# Fitting a nanobody to an ArsR/SmtB regulator

How do you grip a surface where oily side chains sit right beside charged ones? Covering the oily ones is usually favorable, but taking water away from a charge has a price unless the binder supplies a partner. That is the problem posed by our site, a stretch of helices, strands and loops on a bacterial metalloregulator, a transcription factor of the ArsR/SmtB family.

Here is the target: MDDKLLDELSLRAEIFKAMGHPSRLLILDTLAVGPRPVTDLANLVGDNMSTVSRHLSVLRTAGLIDSRRSANQIFYYLKVPCLPRFSACIQAEVKNRRKSRREDGSEPKCTQDCGLGGLSCQEP

And here is our starting binder, a nanobody of 119 residues: QVQLQESGGGLVQAGGSLRLSCAASGTTISNIPMGWYRQAPGKQREWVAGINGDYLALYADFVKGRFTISRDNAKNTVFLQMNSLKPEDTAVYYCNRANGYDIERLGPWGKGTQVTVSS

Predicted starting complex, target first:
């Protein structure tokens, strides 16, 4: 692998690493709906502001989000327009795997099916 | 091009309810982020509610507790259940894909559905 290709793949790997946390995935899914104030993101994640700020820093450093000031608030927004579609694809696969495991009698897993499935899971 | 058809608007008394529908043709909107927006005469279009997948629903403060966004992926449709309607909810309501940008970058827009709430 030449040095240019390694550099490009390494940059892409850092993006995936930045996404690789449940709280950061929730932040990204929230921002896919539209820009949000930082206080809304903290409430949705359910964590203290210092922890949420660290997650936002990781996502911003990876170039996935940025912030702007609007009135007296700091808003975050998504910088990568293809990300919502990619995330929807992965979420569909996650739901498909949970349905398959449940039907095989394996340990029940969280499902996002519309109230069917019998077992509850951790909501996002 | 994606075509979104809003329906379910009408005239209703204050305190009443309406259920709006947003049906898509020409592409699937299953599991992608979607939003409801509204525009009253002389005002800018504003965000009302949004949904991502089937697990994340978000609401503007002025409708929280009164409106519920939902979706039926099999019908390629998003809904807005509007309860406890107030005259200030009078507007044309639109749905659109939510792609993470500010509302002015969204488009194209459909014709919308008129909601009129009498006092």
């Amino acid at each position: 692998m030449d040095d240019k290709l390694l550099d490009e793949l390494s940059l892409r790997a850092e993006i995936f690493k930045a996404m690789g946390h449940p709280s950061r995935l929730l932040i990204l899914d929230t921002l896919a709906v539209g820009p949000r104030p930082v206080t809304d993101l903290a409430n949705l994640v359910g964590d203290n502001m210092s922890t949420v700020s660290r997650h936002l820093s990781v996502l911003r450093t990876a170039g996935l989000i940025d912030s702007r000031r609007s009135a007296n608030q700091i808003f975050y927004y998504l910088k990568v327009p293809c990300l919502p579609r990619f995330s929807a694809c992965i979420q569909a696969e996650v739901k498909n795997r949970r349905k398959s495991r449940r039907e095989d009698g394996s340990e029940p897993k969280c499902t996002q099916d519309c109230g069917l499935g019998g077992l509850s899971c951790q909501e996002p | 091009q994606v075509q979104l058809q809003e329906s379910g608007g009408g005239l209703v008394q204050a305190g009443g309810s309406l259920r709006l529908s947003c049906a898509a043709s020409g592409t699937t909107i299953s599991n992608i982020p979607m939003g409801w927006y509204r525009q009253a005469p002389g005002k800018q279009r504003e965000w009302v509610a949004g949904i991502n997948g089937d697990y994340l629903a978000l609401y503007a403060d002025f409708v929280k507790g009164r409106f519920t966004i939902s979706r039926d992926n099999a019908k390629n449709t998003v809904f807005l259940q509007m309860n406890s309607l107030k005259p200030e909810d009078t507007a044309v309501y639109y749905c659109n894909r939510a792609n993470g940008y500010d509302i002015e970058r969204l488009g194209p827009w459909g014709k919308g559905t008129q909601v009129t709430v009498s006092s």

Every structure and outcome here is computed rather than measured, with effects on binding read from predicted complexes. Numbering runs sequentially along each chain and follows no antibody scheme.

At the outset, the binder's CDR2 loop lies along the target helix carrying L26, D29, T30 and V33. CDR1 touches target A32 and P84, and CDR3 reaches toward target R68 on a strand. Each step makes one or two swaps in the best design so far, which we call the baseline.

## Step 1: L56S

Against the baseline, L56S is predicted to leave us with a far poorer binder. In CDR2, L56 rests against target L26, D29 and T30. With serine there, the complex has no reliable pose, so we have no new contacts to read. Plausibly, a small polar side chain cannot cover this helix as leucine does. We keep the starting design.

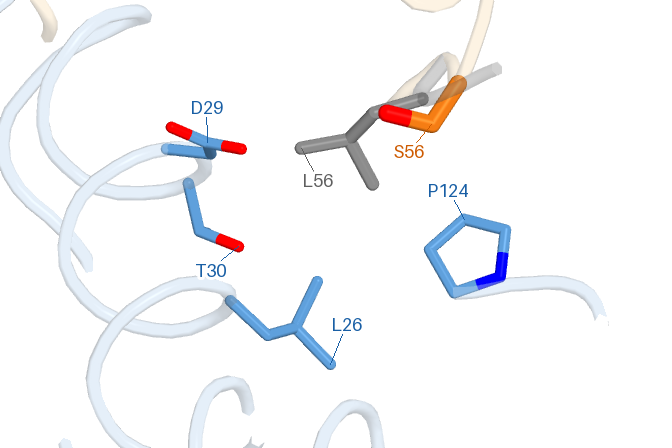
L56S laid onto the earlier design's pose, with the old side chain in gray, the new one in orange and target residues, including L26, D29 and T30, in blue. Each close-up shows one of several predicted models, with close polar atoms joined by dashes; the text goes by what most predictions agree on, which may be fewer bonds.

## Step 2: N52Y/D102F

Predicted binding with N52Y/D102F improves. In CDR2, N52 hydrogen-bonds to the backbone of target D29; tyrosine instead lies against D29 and P84 and hydrogen-bonds to the backbone of P84 and A88. In CDR3, D102 forms a salt bridge with target R68, whereas phenylalanine nestles among target P35, R68, F75 and Y77.

Notice that R68 finds a new partner in binder E104. Binder G100 also gains a backbone hydrogen bond with target L78, and binder Y101 meets target Y77. The rings seem to add packing without stranding that charge, though this step cannot divide the credit. Both swaps enter the baseline.

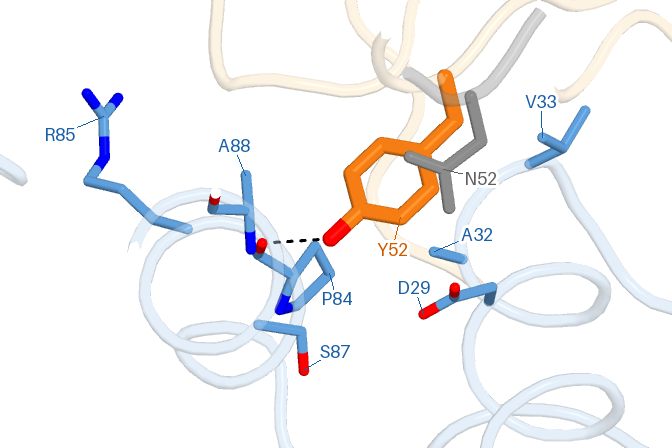
N52Y among target residues including D29, P84 and A88.

## Step 3: F102S

F102S versus the baseline gives a large predicted advantage to the baseline. Where the ring meets target P35, R68, F75 and Y77, serine only grazes P35. The neighbors suffer too: binder G100 loses its bond to target L78, and binder Y101 leaves target Y77. This single swap suggests that the ring helps seat that whole stretch of CDR3. F102 stays.

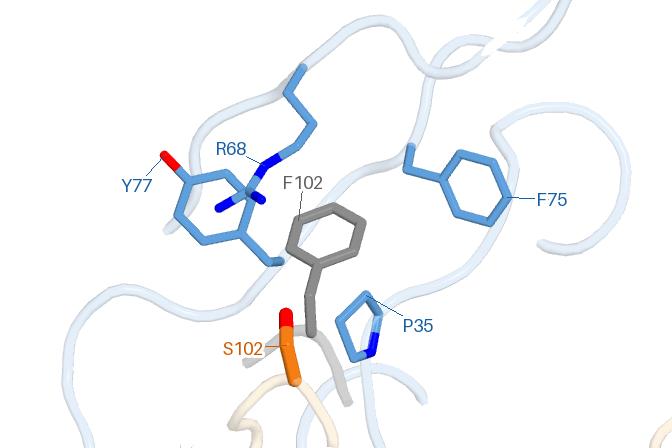
F102S with target P35, R68, F75 and Y77.

## Step 4: L56I

As for L56I, the nanobody ends up binding better in the prediction. In the current baseline, L56 leans only on target D29. Isoleucine keeps that contact and adds target V33, which binder P33 now touches as well. Meanwhile, binder W47 lets go of target V33, and binder L58 of target T30. Leucine and isoleucine are isomers, so the gain probably comes from shape, with the branch sitting closer to the backbone. We carry I56 forward.

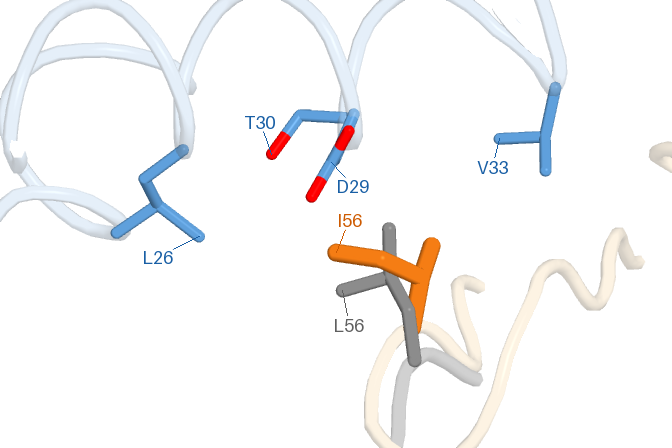
L56I with target L26, D29, T30 and V33.

## Step 5: F102M

Against this new baseline, F102M is expected to make a much poorer binder. Methionine still reaches target P35 and R68, but it misses F75 and Y77, and binder E104 loses its salt bridge to R68. Being hydrophobic is apparently not enough here: a flexible chain seems a poor substitute for a flat ring among aromatic neighbors. We keep phenylalanine.

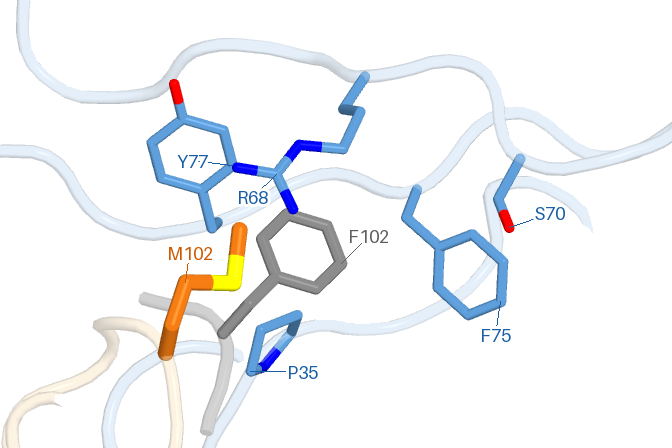
F102M with target P35, R68, S70, F75 and Y77.

## Step 6: P33V/Y52H

Modelled binding with P33V/Y52H worsens. At binder position 33 in CDR1, valine touches target A32, V33 and P84, just as proline does. Histidine preserves the packing of Y52, but trades its hydrogen bonds to the target backbone at P84 and A88 for bonding to D29. Other contacts shuffle, with binder I56 leaving target V33. Histidine's shorter reach may be the cost, though either swap could contribute. We take neither.

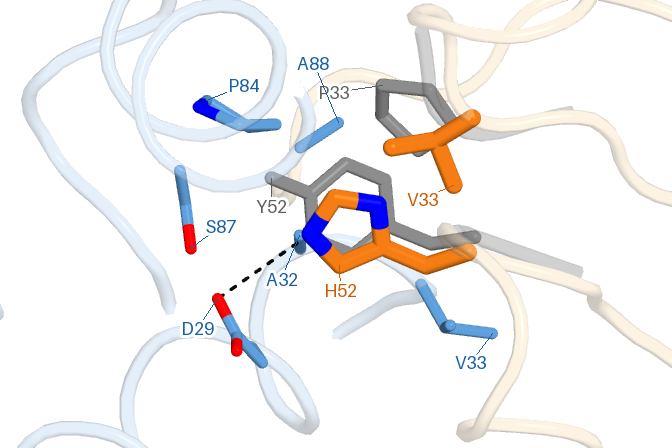
Y52H and P33V with target residues including D29, A32, V33, P84 and A88.

## Step 7: N31L/F102D

Set N31L/F102D against the baseline, and the prediction strongly favors the baseline. In CDR1, N31 only brushes target P84, R85 and A88, while leucine settles against R85 and A88. But aspartate at 102 finds no lasting contact where the ring sat, and binder G100 loses its backbone bonds to target A32 and L78. Given steps 3 and 5, the missing ring is the likely cause. Both swaps are dropped, and N31L alone remains untested.

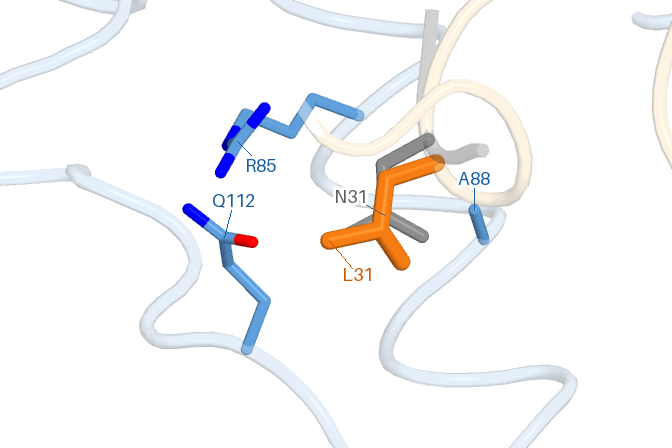
N31L with target R85, A88 and Q112.

## Step 8: Y52A/I56L

With Y52A/I56L, the nanobody ends up with much weaker predicted binding. Alanine touches target D29 but gives up tyrosine's contacts with A32, P84 and A88. Leucine at 56 rests on target D29 and T30 and no longer on V33. Since step 4 favors isoleucine, both swaps may contribute, stripping CDR2 of reach and fit together. The baseline stands.

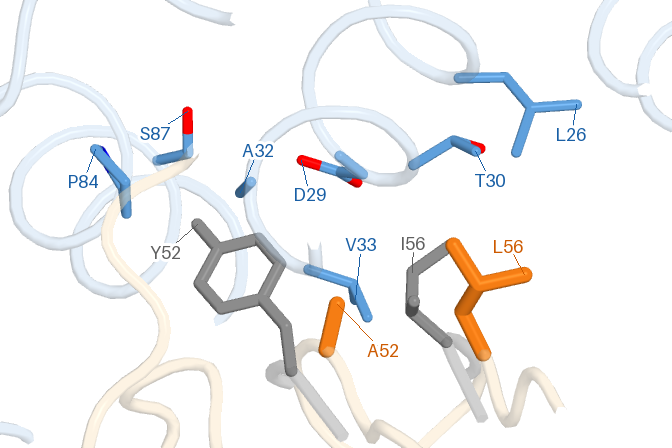
Y52A and I56L with target residues including D29, T30, V33 and P84.

## Step 9: Y52W/E104D

Compared with the baseline, Y52W/E104D is predicted to give a far poorer binder. Tryptophan lies against target D29, P84 and A88, but lacks tyrosine's hydrogen bonds to the backbone there. Aspartate at 104 preserves the salt bridge with target R68, although binder Y101 slips off target Y77. Perhaps bulk cannot replace the tyrosine hydroxyl, or perhaps the shorter acid tugs on CDR3. We cannot separate these effects, and we keep neither swap.

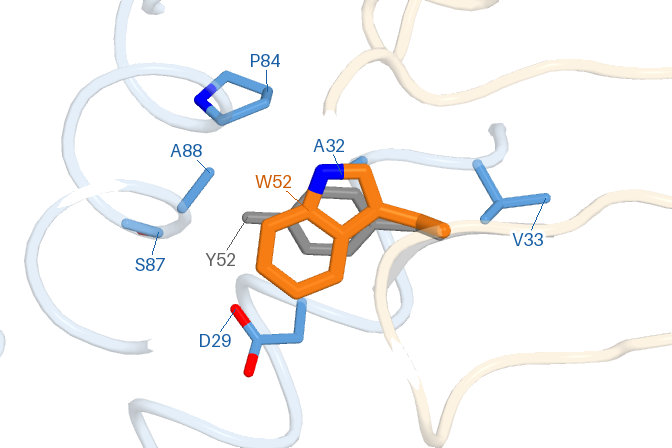
Y52W with target residues including D29, P84 and A88.

## Step 10: I51Y/G100K

Computed binding with I51Y/G100K worsens sharply. In the baseline, I51 of CDR2 hardly meets target V33, while G100 bonds backbone to backbone with target A32 and L78. The variant cannot be placed with confidence, so its contacts offer no explanation. Crowding is a reasonable guess, since both swaps add bulk. Both are discarded.

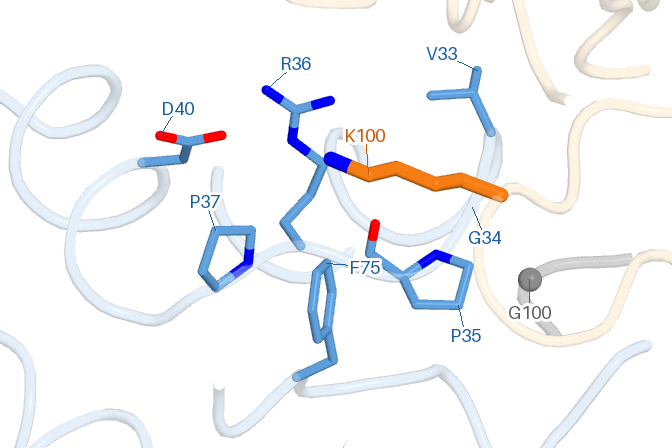
G100K laid onto the earlier design's pose, with target residues including V33, G34, P35 and R36.

## Step 11: G100S/E104Y

Between G100S/E104Y and the baseline, the baseline has a wide predicted lead. Serine touches target L78 and hydrogen-bonds to its backbone, but glycine's backbone pairing with A32 and L78 is gone. Tyrosine at 104 gives up the salt bridge to target R68 and finds no stable replacement. Either loss could loosen CDR3, and the baseline is unchanged.

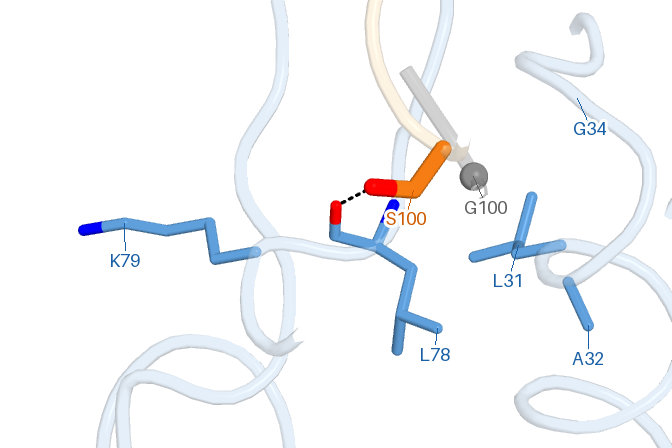
G100S with target L31, A32, G34, L78 and K79.

## Step 12: P33T/G50R

As for P33T/G50R, we expect the nanobody to bind far worse. Binder P33 normally sits against target A32, V33 and P84, and G50 in CDR2 just skims target V33. No trustworthy pose emerges for the variant. A long, charged arginine may not fit beside that valine, or threonine may disturb CDR1, but we have no contacts to settle it. We retain P33 and G50.

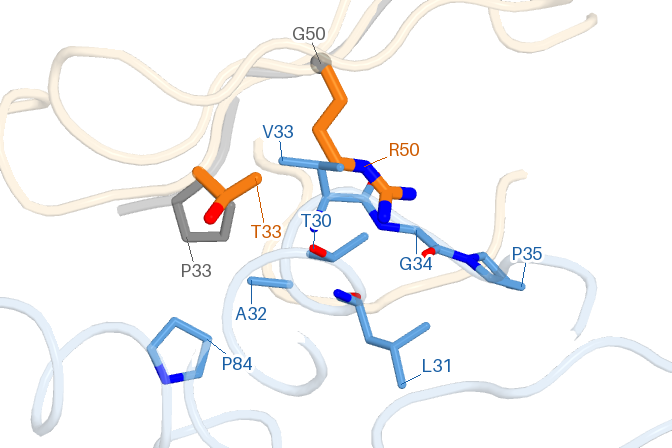
P33T and G50R laid onto the earlier design's pose, with target residues including A32, V33 and P84.

## Step 13: Y52N/F102D

Against the baseline, Y52N/F102D leaves a much poorer binder in the model. This undoes step 2 while keeping I56. Asparagine returns to the backbone of target D29, abandoning P84 and A88. Aspartate makes no consistent contact, not even its original salt bridge with target R68. Binder P33 and I56 both lose target V33, which suggests that isoleucine's fit depends on one or both rings. The rings stay.

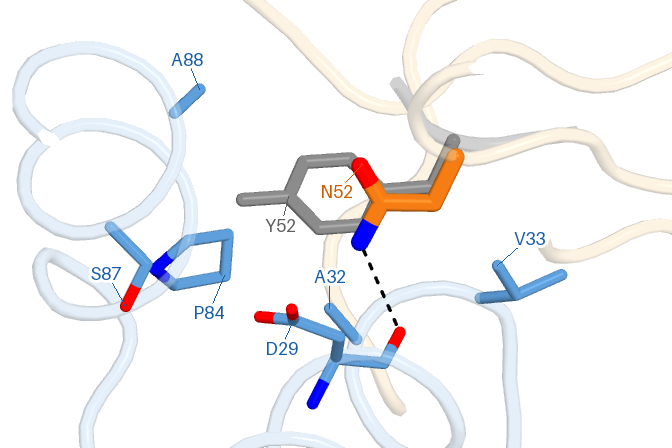
Y52N with target residues including D29, A32, P84 and A88.

## Step 14: G100R

Predicted binding with G100R falls steeply. Here we see position 100 changed alone. Glycine's backbone hydrogen bonds with target A32 and L78 disappear, and arginine offers only a glancing touch on target P35. Binder W47 picks up target R36 and binder L58 picks up T30, apparently too little to compensate. A long side chain probably keeps the backbones from approaching. We keep glycine.

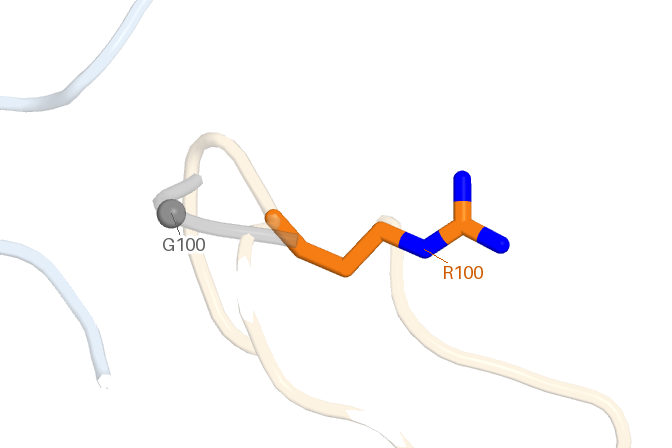
G100R, with the old binder laid onto the new pose and no target residue close enough to be drawn.

## Step 15: G100T

G100T versus the baseline: the predicted advantage goes to the baseline, by a smaller margin than with arginine. Like serine, threonine rests on target L78 and hydrogen-bonds to its backbone, while glycine's backbone pairing with A32 and L78 is lost. A compact polar side chain seems to salvage part of the interaction, but G100 remains in place.

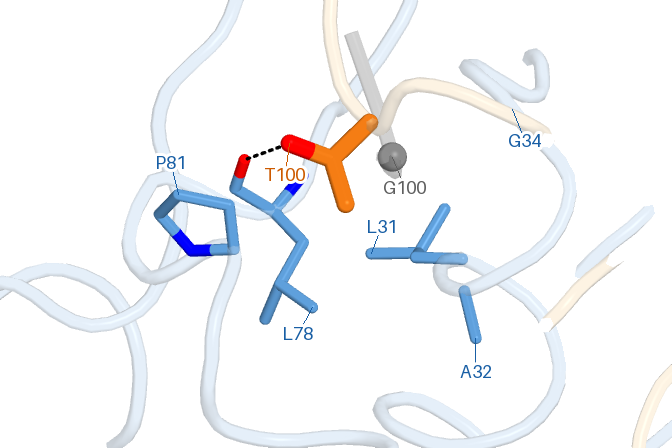
G100T with target L31, A32, G34, L78 and P81.

## Step 16: D54L

As for D54L, the nanobody ends up binding far worse in the calculation. In CDR2, D54 lies against target K95 and forms a salt bridge with it. Leucine has a similar branched outline but no charge, and the variant has no dependable pose. We infer that the charge pairing matters, without being able to see what replaces it. D54 is retained.

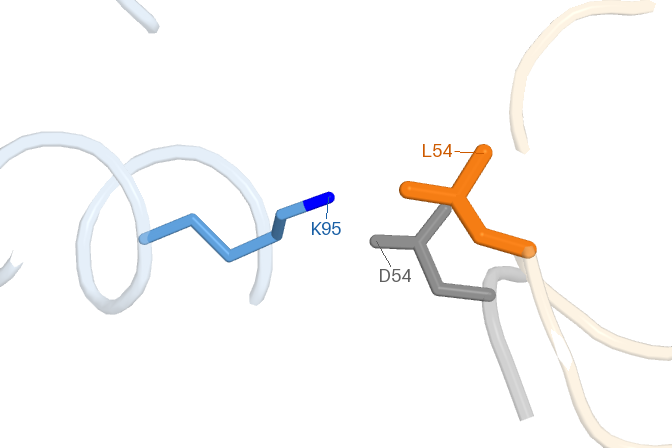
D54L laid onto the earlier design's pose, with target K95.

## Step 17: I51N/Y52M

Relative to the baseline, I51N/Y52M is predicted to produce a far poorer binder. Position 51 only grazes target V33 with either residue. Methionine at 52 keeps target D29 but loses A32, P84 and A88, and binder I56 and Y101 come away from target V33 and Y77, respectively. Losing tyrosine is the more visible explanation, although a polar residue at 51 could unsettle the loop from within. Neither swap is kept.

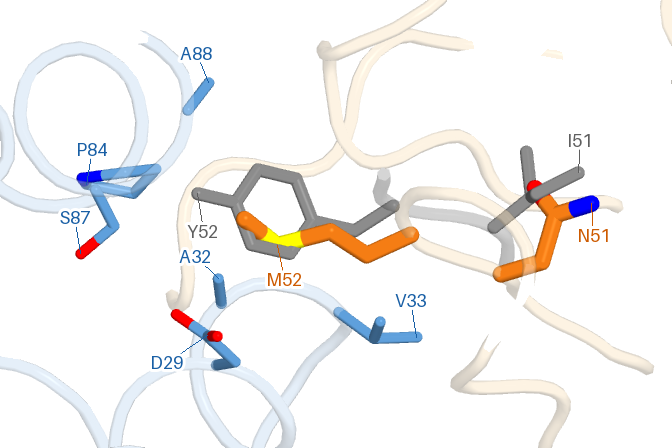
Y52M and I51N with target residues including D29, V33, P84 and A88.

## The design with N52Y/L56I/D102F

Our best design is the one from step 4. It carries N52Y/L56I/D102F, has a confidently modelled interface and is predicted to bind far better than the start.

Here is its sequence: QVQLQESGGGLVQAGGSLRLSCAASGTTISNIPMGWYRQAPGKQREWVAGIYGDYIALYADFVKGRFTISRDNAKNTVFLQMNSLKPEDTAVYYCNRANGYFIERLGPWGKGTQVTVSS

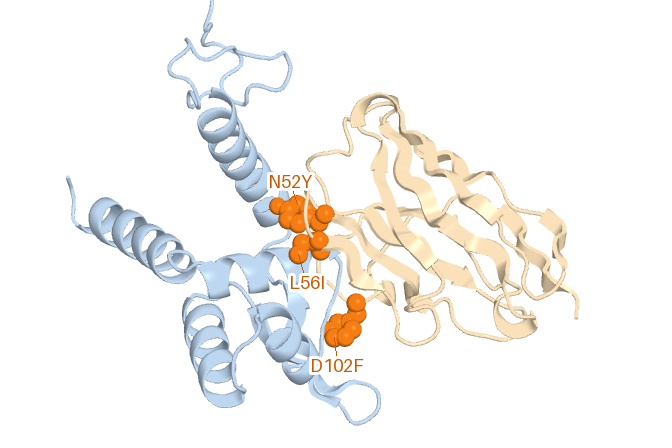
The whole final complex, with the target in pale blue, the binder in pale orange and the side chains that differ from the start as orange spheres.

So what does this target want? In CDR2, the predictions favor tyrosine at 52, which combines ring packing with hydrogen bonds to the target backbone at P84 and A88. Every variant replacing it fares worse, though each also carries a second swap. They favor isoleucine at 56, against target D29 and V33, and aspartate at 54, facing target K95.

In CDR3, they favor phenylalanine at 102, among target P35, R68, F75 and Y77, and glycine at 100, where the backbone pairs with target A32 and L78. Binder E104 gives target R68 a partner, and binder P33 in CDR1 covers a nonpolar patch, although neither position is tested alone.

The predictions argue against a small polar residue at 56, a small or flexible one at 102, a hydrophobic replacement for the acid at 54, and a side chain at 100, especially a long one. What they favor overall is a binder that matches the shape of the oily patches, keeps partners for target R68 and K95, and leaves room for the backbones to meet.